# Nanobody variants against a Microvirga PilZ protein

The target is a PilZ domain-containing protein from Microvirga, possibly a single domain of it. Its sequence: MSLGLPERRSDARFATMLEGWIRDTESKACIECSVWDLSQSGVRLVISGSADVPLEFELEIPDAGATAMTRLVWTDGTHYGARFTS

The starting nanobody: QLQLVESGGGLVQAGGSLRLSCTASGRNYVMGWFRQGPGKEREFVALIGDIIIFTRYADSVKGRFTISRDNAKNTLYLQMNSLKSEDTAVYYCAASSYVSTSISAYSYWGKGTRVTVSS

A model of the two together, with the target as the first chain:
């Protein structure tokens, strides 16, 4: 799975503010998000609504031409840390 | 199927403390506590992740209630301190594949344990 970022062995993160879409694999619903702190292994997402965010989902980042299966790791209710699983 | 069994309910005086337990057979869920007081709708109390590091509380219980889990015992806890008469309710353990405070996001429910707070 490629996200269009420089390939690295460490979990370095890049500050971004890309548009992203969370696709709920069960309901096919889409949740708009902002993609922050993108790295080879993970991402920080910002979701300002009250949407029910699935624990596992497909993340689409159109401007990076990237799609990845993703799992939540932490949240404070607005910011969501997540790890890529494929 | 995930099975949830609550325990620890009872009668307690206002200002007292009580600890609820919920045994669960599964992992990878957001676990939550909800409650339903007399003549009221079921409402969110607290939630905690397993793999996801996250807790959240209803405003009415912040600072008084603590949710925790012990994965070695497959047990979810709700420590309730400084209890008030308005905390009187049947307390339900629930599980969800979503980060949510909404009842509709929770697919698995226990049968509940009754807590009565006397003045």
């Amino acid at each position: 799975m490629s996200l269009g970022l420089p390939e690295r062995r460490s979990d370095a993160r890049f500050a971004t503010m890309l548009e992203g879409w969370i696709r709920d694999t069960e309901s096919k619903a889409c949740i708009e998000c902002s993609v922050w702190d993108l790295s080879q292994s993970g991402v920080r997402l910002v979701i300002s609504g009250s949407a029910d965010v699935p624990l596992e989902f497909e993340l689409e980042i159109p401007d990076a031409g990237a799609t990845a299966m993703t799992r939540l790791v932490w949240t404070d209710g607005t910011h969501y840390g997540a790890r890529f699983t494929s | 199927q995930l099975q949830l069994v609550e325990s620890g309910g009872g009668l307690v005086q206002a200002g007292g403390s009580l600890r609820l337990s919920c045994t669960a057979s599964g992992r990878n869920y957001v676990m939550g506590w909800f409650r339903q007081g007399p003549g009221k709708e079921r409402e969110f109390v607290a939630l905690i992740g397993d793999i996801i590091i996250f807790t959240r509380y209803a405003d009415s219980v912040k600072g008084r209630f603590t949710i925790s889990r012990d994965n070695a015992k497959n047990t979810l806890y709700l420590q309730m301190n400084s209890l008030k008469s308005e905390d009187t309710a049947v307390y339900y353990c629930a599980a969800s594949s979503y980060v949510s405070t909404s009842i509709s996001a929770y697919s698995y429910w226990g049968k509940g344990t009754r807590v009565t707070v006397s003045s």

The target's site comprises strand residues Glu56 and Leu72 to Thr75, and loop residues Asp24 and Ala51 to Leu55. Numbering is sequential along each chain and follows no antibody scheme.

All structures and outcomes here are computed, not measured. Each mutant is built on, and compared with, the best design so far, the incumbent.

## 1. Ser97Lys

Binder Ser97 makes a backbone-to-backbone hydrogen bond with target Leu55. On this prediction, Ser97Lys would make binding stronger, and the mutant becomes the incumbent. Lysine keeps that bond and adds no evident contact, so the gain is unexplained.

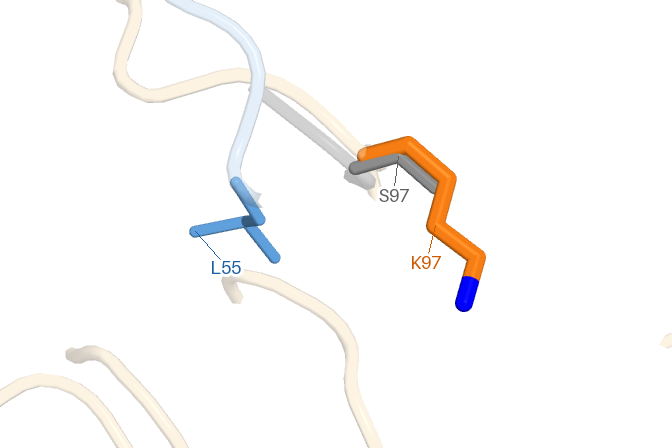
Ser97Lys, with the old side chain gray, the new one orange and target Leu55 blue. Dashes in these pictures mark polar contacts in a single prediction; the discussion ignores those that don't recur across predictions.

## 2. Val99Phe

Binder Val99 pairs its backbone with that of target Val53. Should Val99Phe be adopted, the target is expected to be held much more weakly. The nanobody cannot be placed reliably; perhaps the ring is too bulky for comfortable backbone pairing.

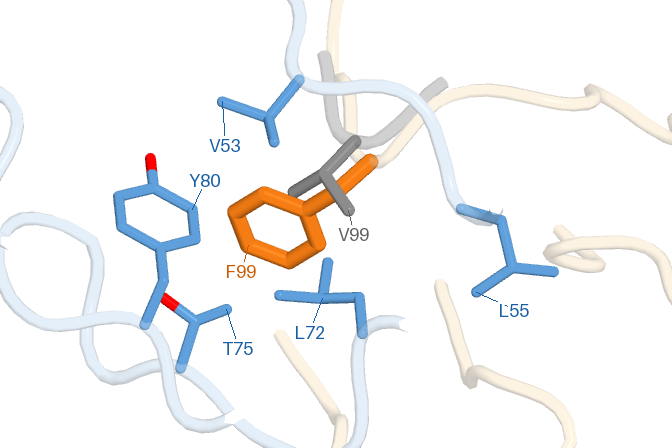
Val99Phe with target Val53, Leu55, Leu72, Thr75 and Tyr80.

## 3. Ser102Arg and Ala105Leu

Binder Ser102 and Ala105 both just graze target Asp52. The double mutant is predicted to bind better, and both edits are carried forward.

Arg102 forms a salt bridge with Asp52, and Leu105 rests against the same residue. Elsewhere, binder Ile52 gains contact with target Leu55, and binder Ile53 a backbone hydrogen bond with target Thr75. Longer reach and complementary charge plausibly help, though neither edit can be credited alone.

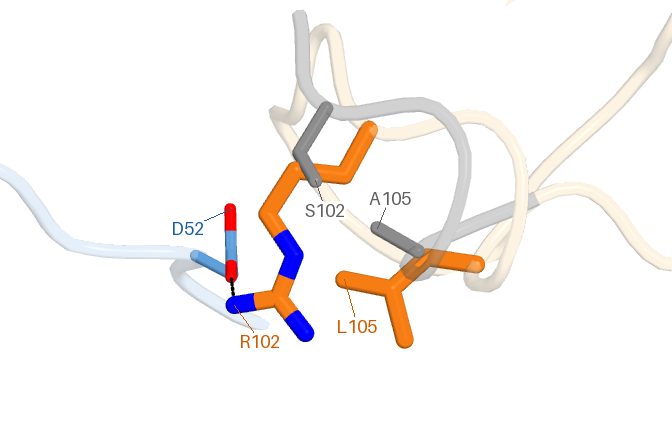
Ser102Arg and Ala105Leu with target Asp52.

## 4. Ser100Tyr

Binder Ser100 lies against target Asp52 and hydrogen-bonds to it. On this prediction, Ser100Tyr would make binding far weaker. No dependable complex emerges. Tyrosine retains a hydroxyl, but probably carries it too far out to replace serine's.

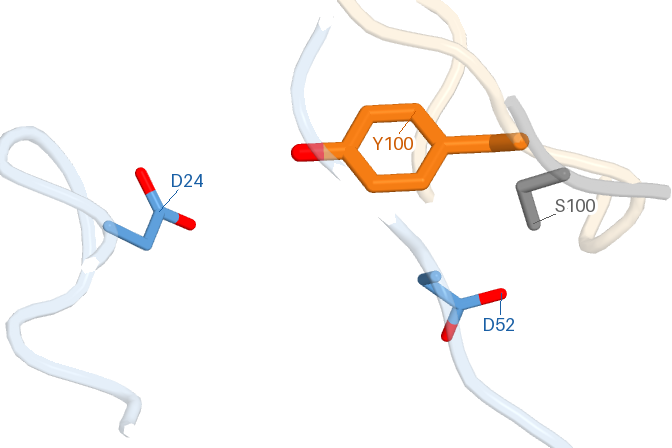
Ser100Tyr laid onto the incumbent's pose, with target Asp24 and Asp52.

## 5. Tyr98Gln

Binder Tyr98 hydrogen-bonds to target Asp24 and nestles against Asp24, Asp52, Val53 and Pro54. With Tyr98Gln, the target is expected to be held much more weakly. The binding geometry becomes uncertain. Glutamine can hydrogen-bond, but presumably cannot replace the ring's broad surface.

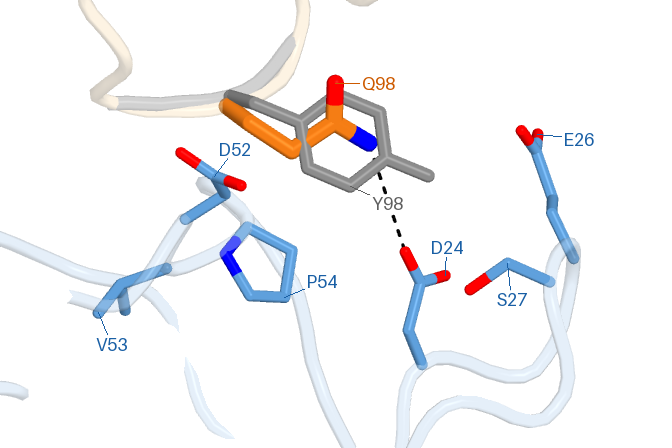
Tyr98Gln with target residues including Asp24, Asp52, Val53 and Pro54.

## 6. Val99Pro

Proline replaces binder Val99, the backbone partner of target Val53. This mutant is predicted to bind far worse, and its placement is unresolved. Proline lacks an amide hydrogen and constrains the main chain, either of which could spoil the pairing.

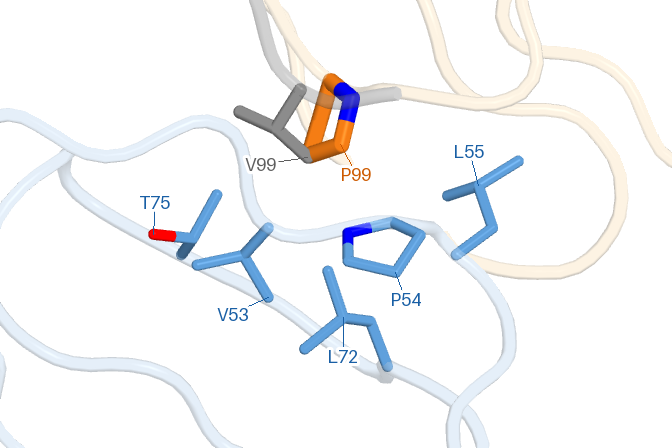
Val99Pro with target Val53, Pro54, Leu55, Leu72 and Thr75.

## 7. Tyr98Val

Binder Tyr98 spans target Asp24 and the loop from Asp52 to Pro54. On this prediction, Tyr98Val would make binding weaker. Valine still touches Asp52 and Val53 but loses Asp24 and Pro54, and binder Ile53 loses its bond to target Thr75. A short hydrophobic side chain seems to do only part of tyrosine's job.

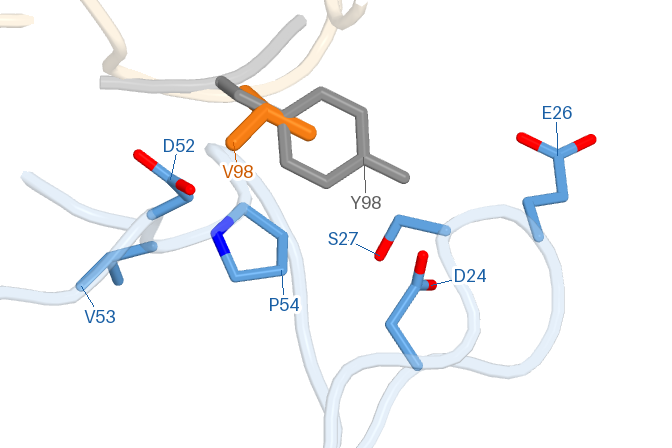
Tyr98Val with target residues including Asp24, Asp52, Val53 and Pro54.

## 8. Tyr98Arg

Arginine puts a positive charge where binder Tyr98 meets target Asp24. Should it be adopted, the target is expected to be held much more weakly.

Locally, Arg98 looks convincing: it forms a salt bridge with Asp24, hydrogen-bonds to the backbone of target Asp52 and touches Asp52, Val53 and Pro54. However, binder Ile53 loses its backbone bonds to target Val73 and Thr75. Accommodating arginine may cost more at the strand than it earns at the loop.

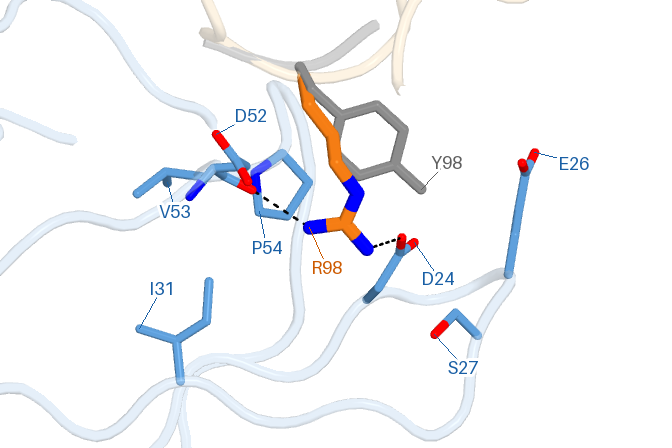
Tyr98Arg with target residues including Asp24, Asp52, Val53 and Pro54.

## 9. Val99Trp and Ser100His

Binder Val99 and Ser100 hydrogen-bond to target Val53 and Asp52, respectively. The double mutant is predicted to bind far worse, with no trustworthy arrangement of the chains. Adjacent rings may crowd the target loop, but their effects cannot be separated.

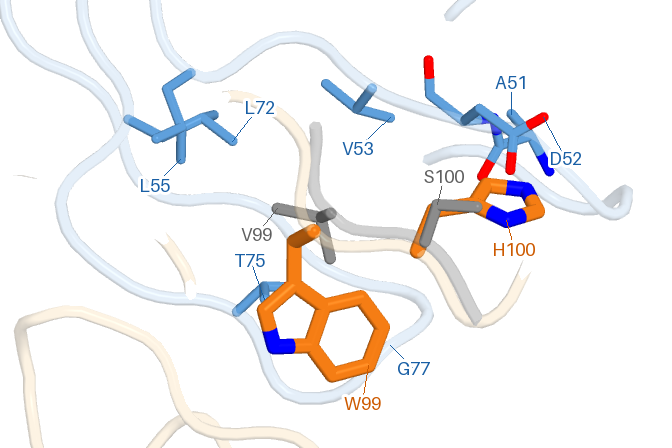
Val99Trp and Ser100His laid onto the incumbent's pose, with target residues including Asp52, Val53 and Leu55.

## 10. Phe54Val

Binder Phe54 leans on target Thr75. On this prediction, Phe54Val would make binding much stronger, and this mutant becomes the incumbent. Valine touches the same threonine, so the contacts alone do not explain the gain. A compact, beta-branched residue may better suit the neighboring backbone pairing with the target strand.

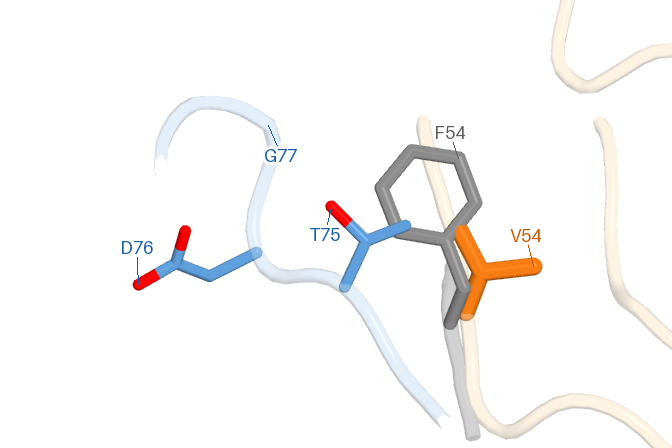
Phe54Val with target Thr75, Asp76 and Gly77.

## 11. Tyr98Arg in the Val54 background

Binder Tyr98 now touches target Asp24, Val53 and Pro54, still hydrogen-bonding to Asp24. With Tyr98Arg, the target is expected to be held more weakly. Arginine keeps those neighbors, forms the Asp24 salt bridge and again engages target Asp52 and its backbone. No strand bonds are lost this time, suggesting that arginine is also simply a poorer fit than tyrosine.

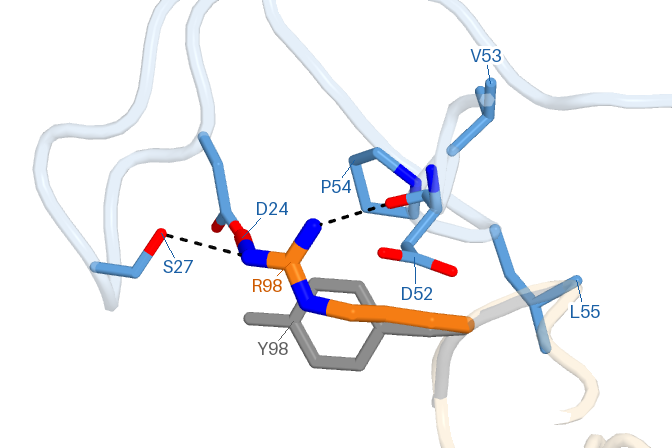
Tyr98Arg with target residues including Asp24, Asp52, Val53 and Pro54.

## 12. Tyr98Asp

Aspartate replaces binder Tyr98, the hydrogen-bond partner of target Asp24. The mutant is predicted to bind far worse, and its position on the target is uncertain. Losing the ring while bringing negative charge near target Asp24 and Asp52 is the likely problem.

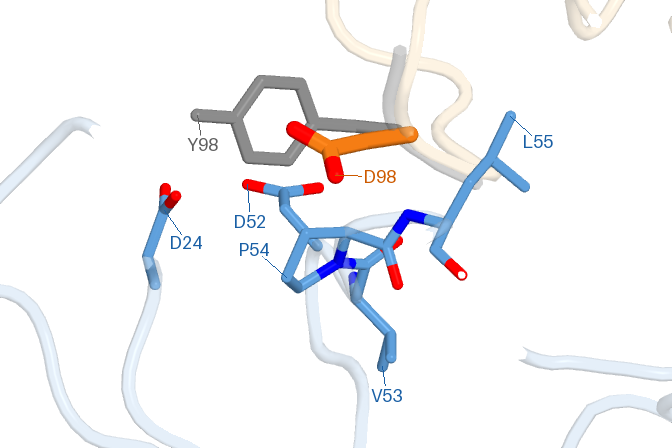
Tyr98Asp laid onto the incumbent's pose, with target Asp24 and Asp52 to Leu55.

## 13. Val30Phe and Val99Phe

Binder Val30 touches target Leu55, while binder Val99 pairs with target Val53. On this prediction, the two phenylalanines would make binding far weaker.

Both contacts survive, and Phe99 also reaches target Thr75 and Tyr80, while binder Tyr98 regains target Asp52. But binder Ile53 loses its bonds to target Val73 and Thr75 and its contact with Trp74. Phe99 may wedge the binder away from the strand, consistent with mutant 2; Phe30's share is unknown.

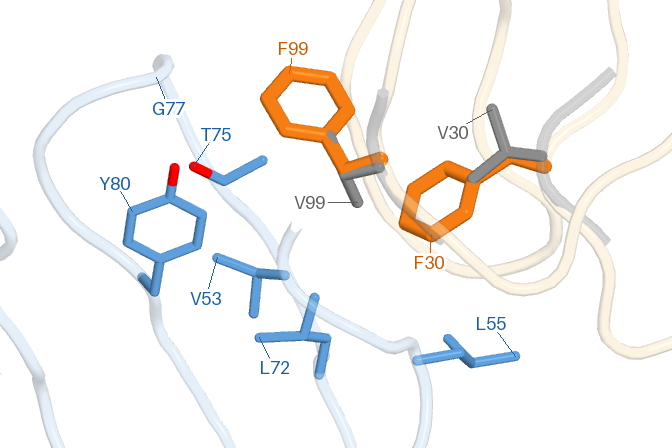
Val30Phe and Val99Phe with target residues including Val53, Leu55, Thr75 and Tyr80.

## 14. Ile53Val and Ser100Leu

Binder Ile53 pairs with target Val73 and Thr75 and touches Trp74; binder Ser100 bonds to target Asp52. Should both edits be adopted, the target is expected to be held much more weakly. There is no reliable complex to inspect. Leucine cannot offer serine's hydroxyl and valine offers Trp74 less surface, so either edit could contribute.

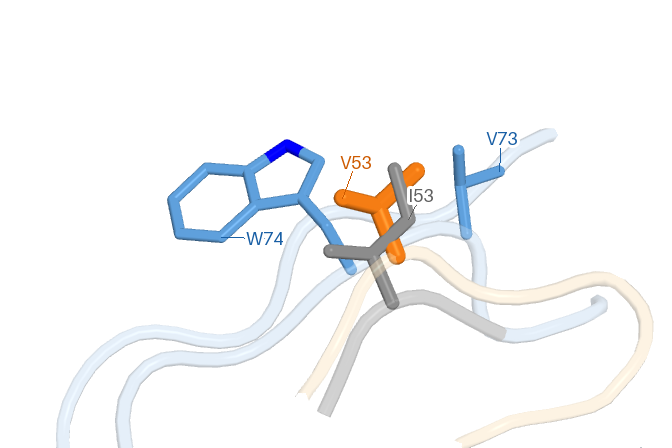
Ile53Val with target Val73 and Trp74.

## 15. Tyr98Phe

This edit removes only the hydroxyl from binder Tyr98, which hydrogen-bonds to target Asp24. The mutant is predicted to bind worse. The ring lies against target Asp52, Val53 and Pro54 but no longer contacts Asp24, suggesting that the hydroxyl matters alongside ring packing.

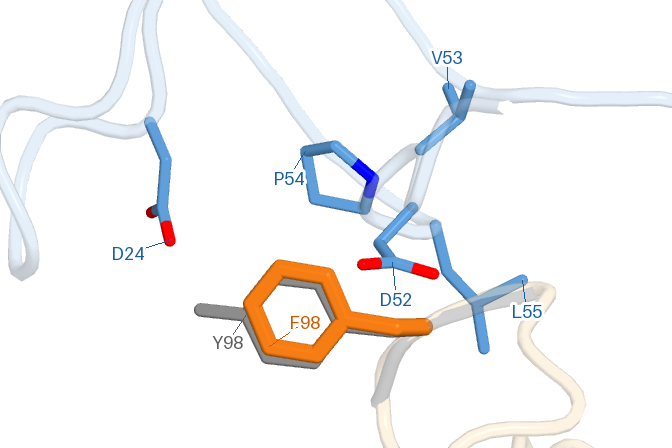
Tyr98Phe with target Asp24 and Asp52 to Leu55.

## 16. Val99Glu

Glutamate replaces binder Val99, whose backbone bonds to target Val53. On this prediction, Val99Glu would make binding far weaker. The bond persists, Glu99 touches target Thr75, and binder Ile51 picks up target Arg71, but binder Ile53 loses target Trp74. A longer, charged side chain probably sits poorly in this largely hydrophobic neighborhood.

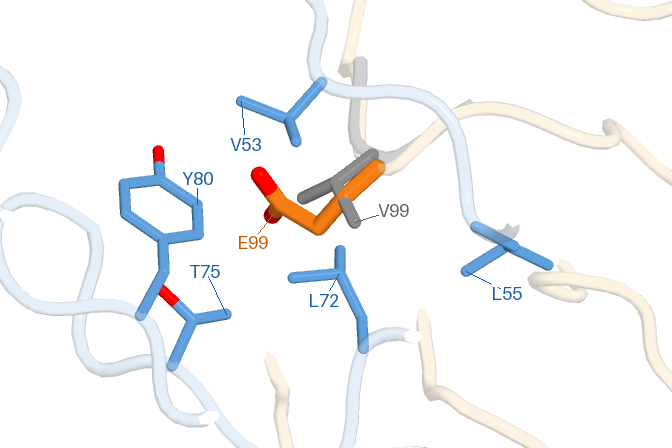
Val99Glu with target Val53, Leu55, Leu72, Thr75 and Tyr80.

## 17. Ser100Phe

Binder Ser100 touches and hydrogen-bonds to target Asp52. With Ser100Phe, the target is expected to be held much more weakly. Phenylalanine leaves Asp52 for target Thr75 and Gly77, and that packing apparently cannot replace the close polar contact.

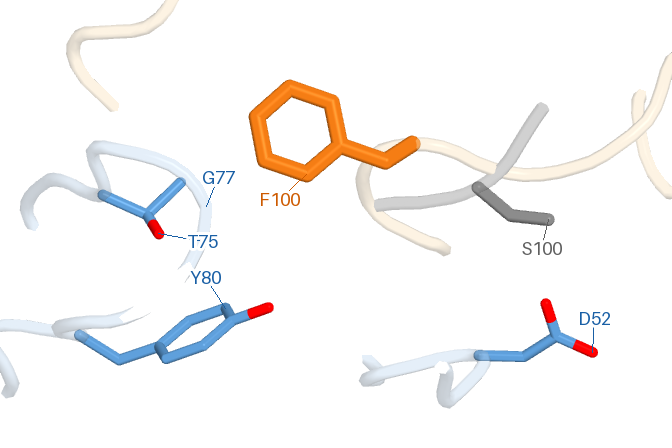
Ser100Phe with target Asp52, Thr75, Gly77 and Tyr80.

## What this target wants

The best design is mutant 10, which carries Phe54Val, Ser97Lys, Ser102Arg and Ala105Leu. Its interface is confidently modelled, and it is predicted to bind far better than the start.

Its sequence: QLQLVESGGGLVQAGGSLRLSCTASGRNYVMGWFRQGPGKEREFVALIGDIIIVTRYADSVKGRFTISRDNAKNTLYLQMNSLKSEDTAVYYCAASKYVSTRISLYSYWGKGTRVTVSS

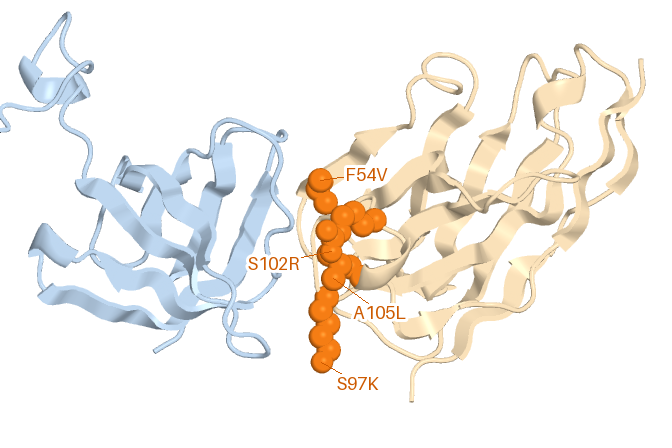
The whole final complex, target pale blue and binder pale orange, with side chains that differ from the start as orange spheres.

The predictions favor a binder that pairs backbones with both the target's strand and its loop. At the strand, they favor aliphatic side chains: binder Ile52 against target Leu72 to Trp74 and nearby Leu55, binder Ile53 paired with target Val73 and Thr75, and valine over phenylalanine at binder position 54.

At the loop, binder Lys97 and Val99 pair with target Leu55 and Val53, and binder Val30 touches Leu55. The favored partners for the target's acidic residues are Tyr98, offering Asp24 both ring and hydroxyl, and a small, polar Ser100 at Asp52, joined by the Arg102 and Leu105 pair.

The predictions disfavor replacing binder Tyr98, putting aromatics, proline or glutamate at 99, and adding bulk at 100. They also disfavor new side-chain contacts, even a salt bridge, that come at the expense of backbone pairing along the strand.